Reading a minibinder interface on an ester cyclase

The starting design is an 86-residue helical minibinder that lays its first two helices against an ester cyclase from Streptomycetaceae bacterium NBC_01309. Every structure and binding outcome here is predicted by computation, and none is measured.

Target sequence: MHEFPTENFDLLTRHQTAENAHDLDATLTTLAEDCVFHDLASGRRWDGHAGATEYYQTWWAAFDHQVASERLHFASPHIVIAETRWVGRHVGKYWGIAPTGRAIDVPVVIFVTFRDGLMAEERFSWDRASLLAQLDCSPGFWGQR

Starting design: SKELKEALVIVYAILRQLKLALEDGYSEEDINEFKEHLERTVKKNPELEKAFEEIFKTSKSVAELVRRAKKALREKFGFKGFGSDD

Binder helix 1 runs across a target helix bearing F9, D10, T13 and R14, then reaches a target strand spanning S69 to L72. Binder helix 2 sits by the target's F4, T6, F9, D10 and F74. Each mutant is compared with the baseline, the best design so far. Mutations are always in the binder, and target residues are identified as such.

What happens with E6→W, V9→T and A13→L together? E6 forms a salt bridge with target R14, V9 grazes target T13 and T17, and A13 rests against target F9.

Result: Computed binding goes down sharply, and the mutant cannot be placed reliably on the target. Losing the charge pair or crowding F9 could contribute, but the mutations cannot be judged separately.

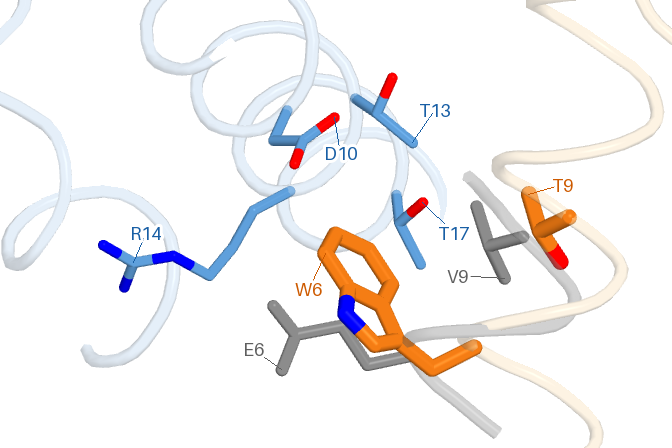
E6→W and V9→T near target D10, T13, R14 and T17, with old side chains gray, new ones orange and target residues blue. Only one of the repeated predictions is pictured each time, with dashes for its possible hydrogen bonds; some don't hold up in repeat predictions, and the text doesn't count them.

How does E6→W fare alongside I14→V and Q17→M? Besides E6's salt bridge, this involves I14, which touches target F9, and Q17, which touches target F9 and L72 and hydrogen-bonds to the L72 backbone.

Result: The mutant is predicted to bind far more weakly, with no dependable binding mode. Valine is shorter than isoleucine and methionine lacks glutamine's amide, so several interactions may suffer at once.

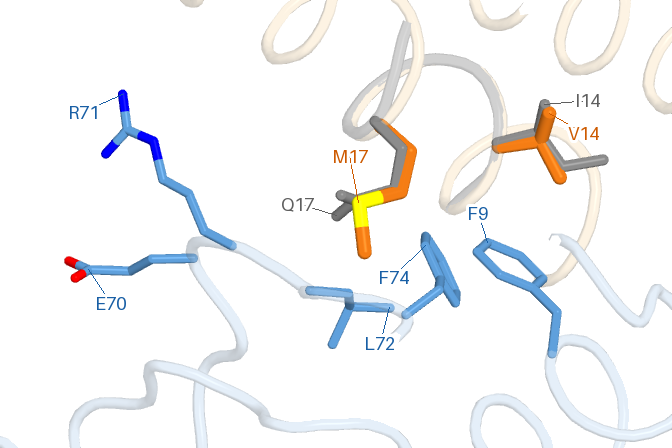
Q17→M and I14→V, overlaid on the earlier design's pose, near target F9, L72 and F74.

What does R74→K do? This helix 4 arginine has no lasting contact with the target.

Result: Computed binding holds about level. Lysine keeps the positive charge and also stays clear of the interface.

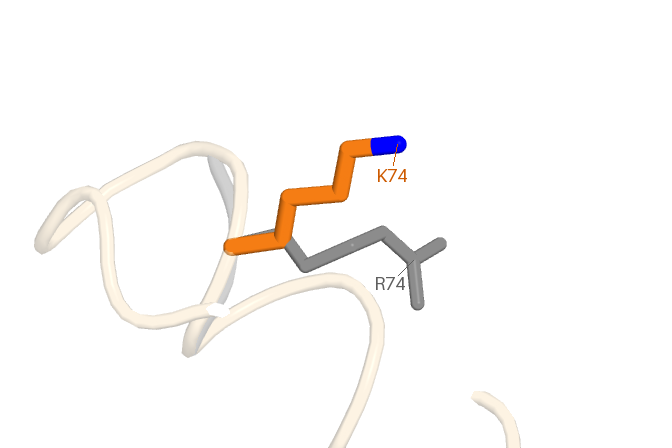
R74→K, with no target residue close enough to draw.

What follows from Q17→F alone? The glutamine lies against target F9 and L72 while bonding to the strand's backbone.

Result: This is expected to reduce affinity greatly. Phenylalanine still touches both residues but cannot make the hydrogen bond, and binder L20 loses target R71. New contacts, from binder E29 to target H2 and binder F34 to target F9, do not compensate. The site probably suits a slim polar side chain that can meet the exposed strand edge.

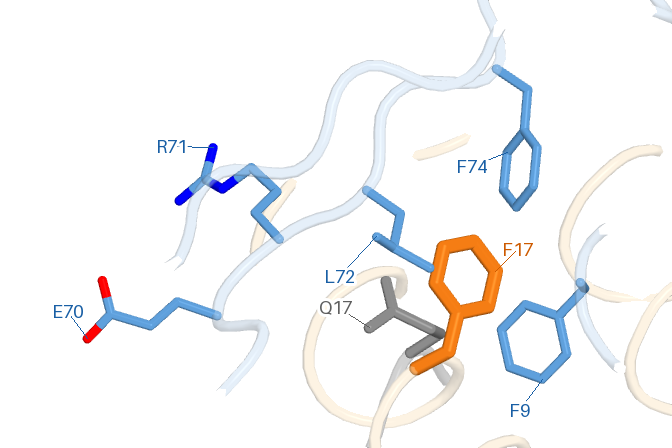
Q17→F beside target F9, E70, R71, L72 and F74.

And A13→G? Alanine's methyl group sits against the ring of target F9.

Result: Computed binding goes down steeply, leaving the binder's position uncertain. Glycine removes that nonpolar contact and tends to destabilize helices, and either effect could matter.

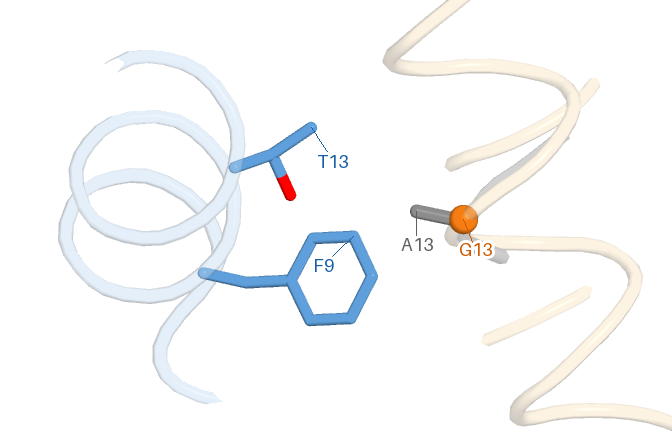
A13→G beside target F9 and T13.

How does the binder respond to R16→L? The arginine donates a hydrogen bond to the backbone of target S69.

Result: It is predicted to bind more weakly. Leucine leans on target E70, and binder Q17 gains a bond to the E70 backbone, but the S69 bond is gone. A long hydrogen-bond donor seems better suited to this polar stretch.

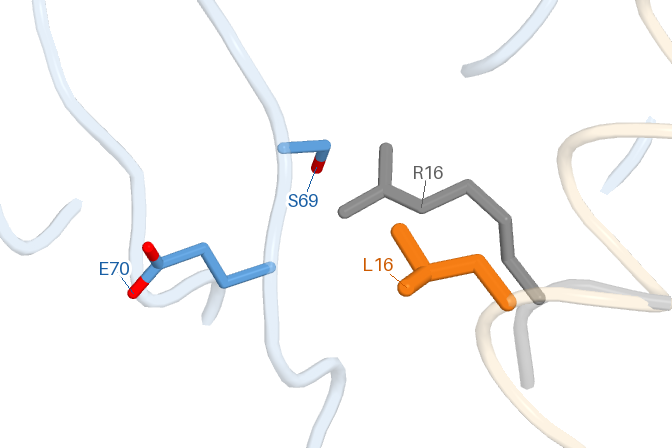
R16→L beside target S69 and E70.

What about L20→I? The leucine lies along target R71.

Result: Predicted affinity is essentially unchanged. Isoleucine touches both target E70 and R71, while binder Q17 loses its bond to the target L72 backbone. The gain and loss may offset each other.

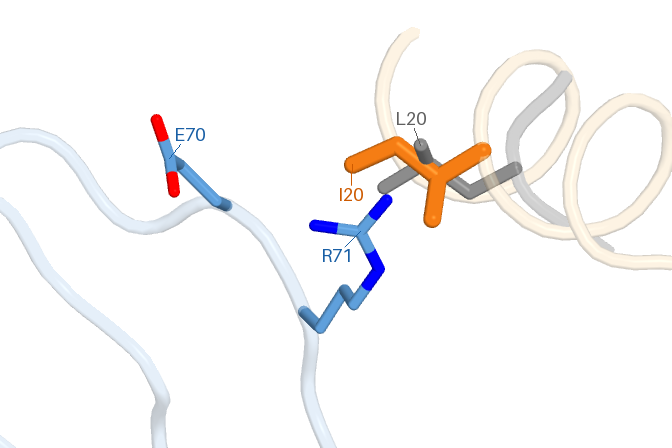
L20→I beside target E70 and R71.

What is the effect of F34→L? This helix 2 ring nestles against target F4 and F74.

Result: Computed binding goes down. Leucine keeps F4 but no longer reaches F74, and a new hydrogen bond from binder R40 to target T6 does not make up the difference. An aromatic ring likely fills this space better.

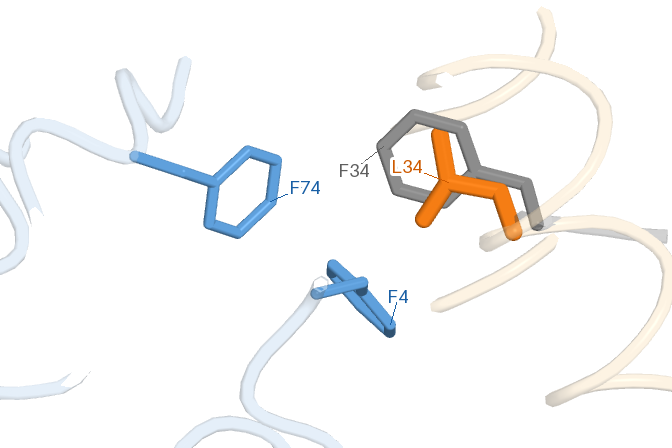
F34→L beside target F4 and F74.

What if I10→E, F34→Y and F82→V arrive together? I10 touches target D10 and T13, F34 meets target F4 and F74, and F82 lies in a loop without regular target contact.

Result: The combination is expected to reduce affinity severely, and no trustworthy complex emerges. A glutamate beside target D10 could cause charge repulsion, though this mutant does not isolate it.

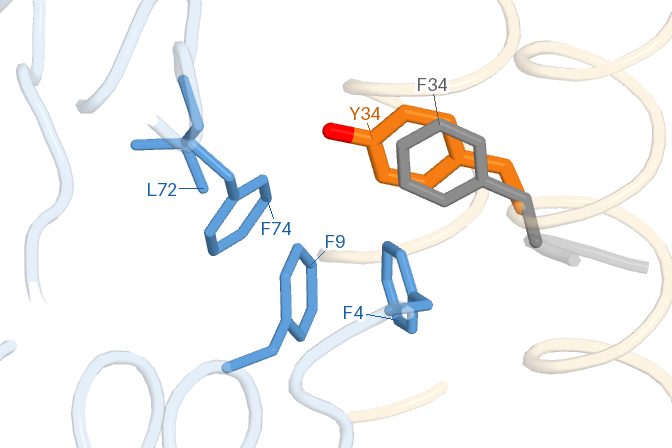
F34→Y among target F4, F9, L72 and F74.

Where does E33→Y lead? The glutamate's only partner is target F4.

Result: Computed binding goes up, and this mutant becomes the baseline. Tyrosine hydrogen-bonds to the F4 backbone and contacts target F4, T6 and F74. A ring with a polar tip plausibly suits this largely nonpolar patch better than a carboxylate.

Other contacts shift too. Binder Q17 trades its backbone bond from target L72 to E70, L20 moves from target R71 to E70, Y26 reaches target R71, and E6 rests less closely on target R14.

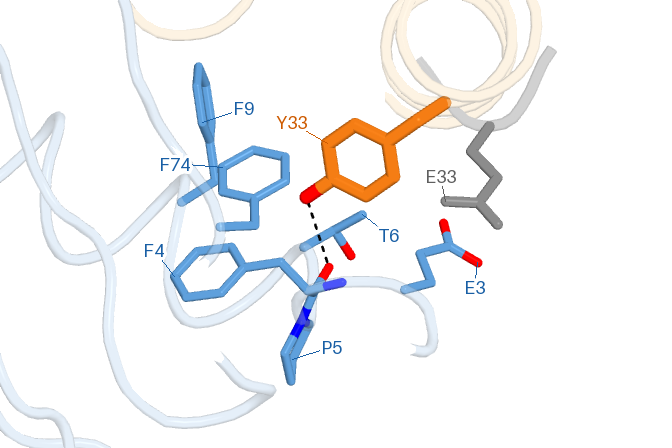
E33→Y among target F4, T6, F9 and F74.

How do V9→S, I14→M and L20→A affect this baseline? V9 lightly brushes target T13 and T17, I14 touches target F9, and L20 touches target E70.

Result: The mutant is predicted to bind much more weakly and has no reliable placement. Shrinking two side chains and reshaping another may erode helix 1's nonpolar face, but no single mutation can be blamed.

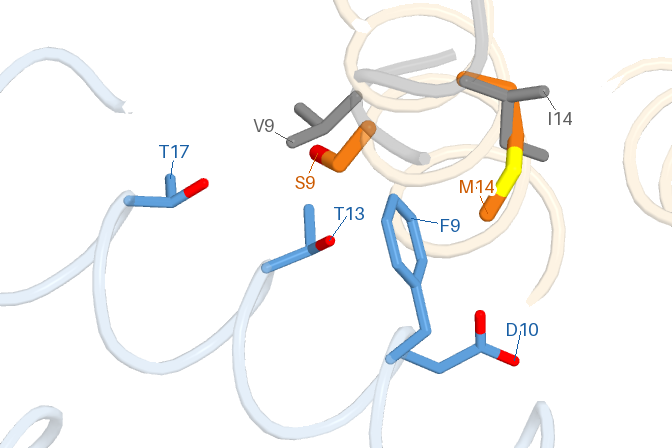
I14→M and V9→S near target F9, D10, T13 and T17.

What does F34→Y do by itself? In the present baseline, F34 touches target F9 and F74.

Result: It is expected to enhance affinity and is carried forward with Y33. Tyrosine keeps the same partners, so the contacts do not explain the gain. The earlier loss in a mutant containing Y34 may have come from its companion mutations, or from having glutamate at position 33.

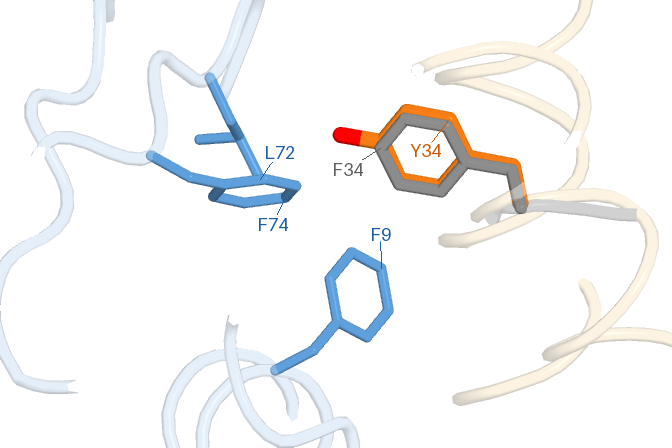
F34→Y beside target F9, L72 and F74.

What comes of V9→I, I10→F and E29→N? V9 now touches target T17, I10 touches target D10, and E29 rests against and hydrogen-bonds to target H2.

Result: Computed binding stays much the same, so the baseline stands. I9 keeps T17, F10 touches target D10 and T13, and N29 lets go of H2. Larger nonpolar residues appear tolerable at 9 and 10, although opposing effects could be hidden.

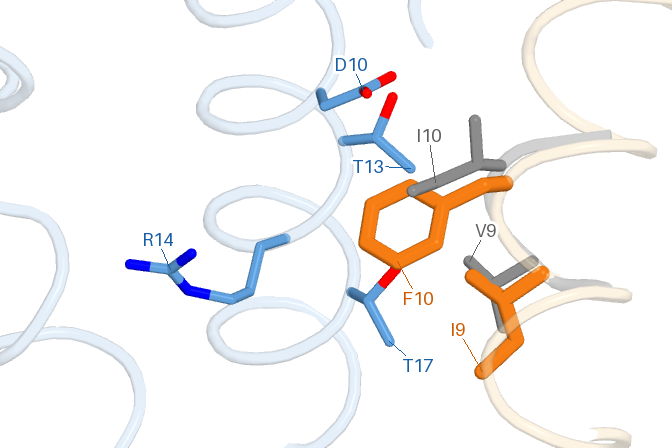
I10→F and V9→I near target D10, T13, R14 and T17.

How does A13→R play out? Here the alanine contacts target F9 and T13.

Result: The mutant is predicted to bind more weakly. Arginine keeps both partners and binder V9 gains target T13, so lost contacts are not the explanation. Fitting a long, charged side chain here may be costly. Taken with the glycine mutant, this suggests that a methyl group is about the right size.

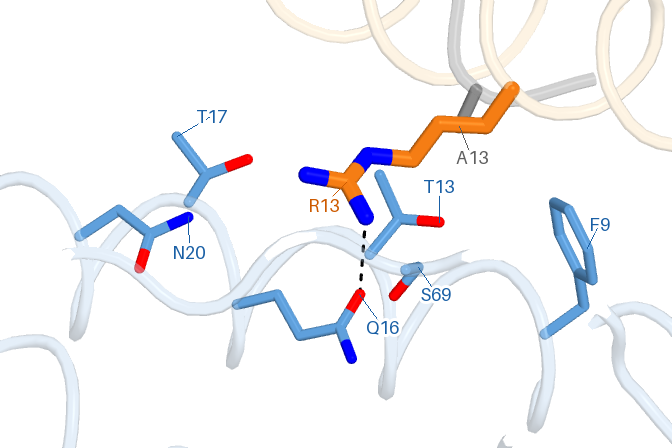
A13→R near target F9, T13, Q16 and T17.

What happens with L20→Y, E54→D and F56→I? L20 touches target E70, while E54 and F56, both in helix 3, have no consistent target partner.

Result: The mutant is predicted to bind more tightly and becomes the baseline with all three mutations. Y20 spans target E70 and R71, while D54 and I56 remain off the interface. Binder Q17 regains its bond to the target L72 backbone, R16 settles against target S69, and V9 meets target T13. Meanwhile, binder A13 loses target T13 and Y26 loses target R71.

A broad ring lying across the strand's long side chains is a plausible cause. It is not isolated, however, and isoleucine reached the same pair without a predicted gain.

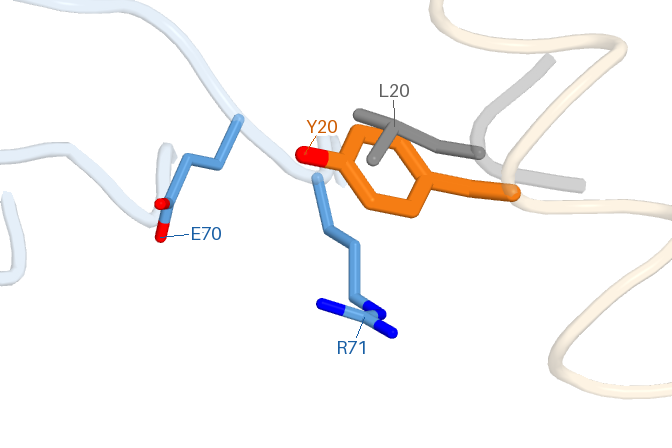
L20→Y beside target E70 and R71.

What does the charge reversal E47→K bring? This helix 3 glutamate has no persistent contact with the target.

Result: Expected affinity scarcely moves, and the baseline is kept. Lysine finds no partner either, probably because it is too far from the interface.

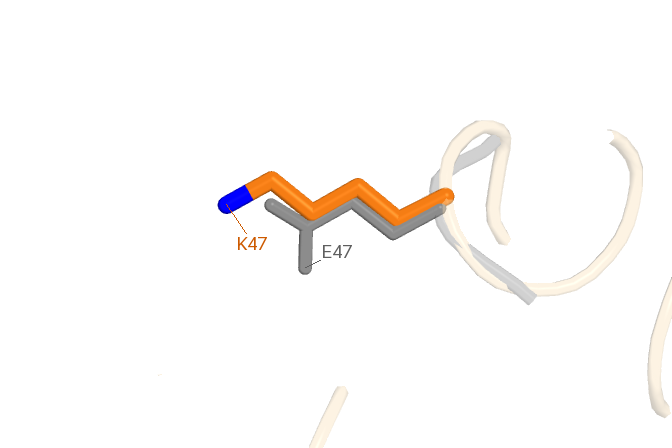
E47→K, with no target residue near enough to draw.

How does H37→M fare? The histidine contacts target T6 and F9 and hydrogen-bonds to target D10.

Result: Computed binding goes down sharply. Methionine retains only F9. Binder Y33 loses its close fit with target F4 and T6, Y34 loses target F9, and Y26, D30 and Y33 now touch target M1. Histidine's ring and its bond to D10 probably help hold helix 2 in position.

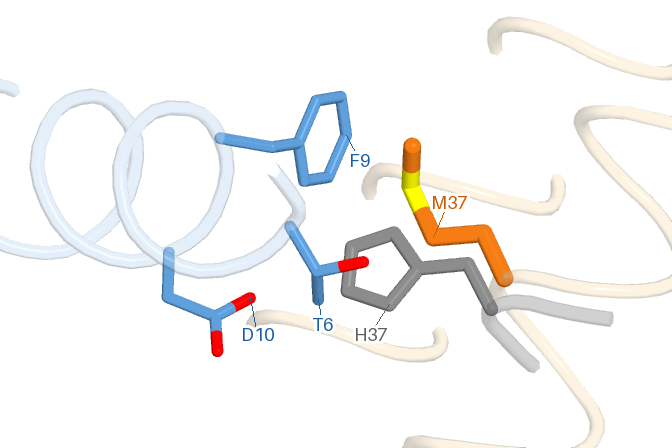
H37→M beside target T6, F9 and D10.

The best design overall carries L20→Y, E33→Y, F34→Y, E54→D and F56→I. It is predicted to bind far more tightly than the starting design, and its interface is modelled with confidence.

Final design: SKELKEALVIVYAILRQLKYALEDGYSEEDINYYKEHLERTVKKNPELEKAFEDIIKTSKSVAELVRRAKKALREKFGFKGFGSDD

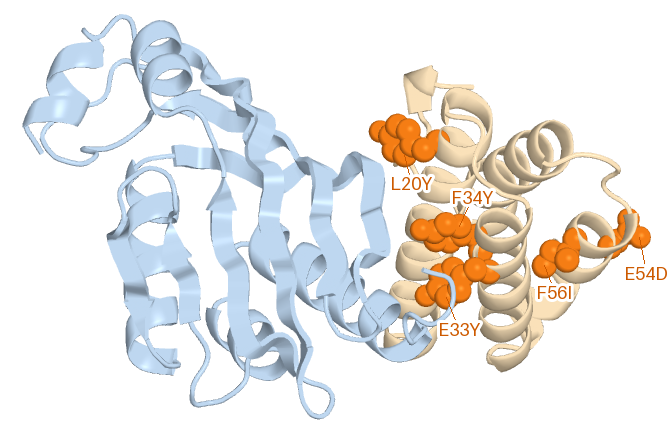
The final complex, with the target pale blue, the binder pale orange and side chains that differ from the start as orange spheres.

The predictions favor a binder that surrounds target F9 while hydrogen-bonding to the nearby strand. On helix 1, that means a small alanine at 13 and nonpolar neighbors at 9, 10 and 14, although those neighbors were only changed in combinations. R16 and Q17 supply polar groups for the backbone of target S69, E70 and L72. Y20 covers target E70 and R71, and binder E23 and D24 form salt bridges with R71.

On helix 2, the predictions favor tyrosines at 33 and 34 against the target's aromatic F4, F9 and F74, with Y33 also bonding to the F4 backbone. Histidine at 37 adds a hydrogen bond to target D10.

They disfavor glycine or arginine at 13, a smaller aliphatic residue in place of the ring at 34, and nonpolar replacements for the hydrogen-bonding residues at 16, 17 and 37. The lone substitutions away from the interface, at 47 and 74, leave computed binding about where it was.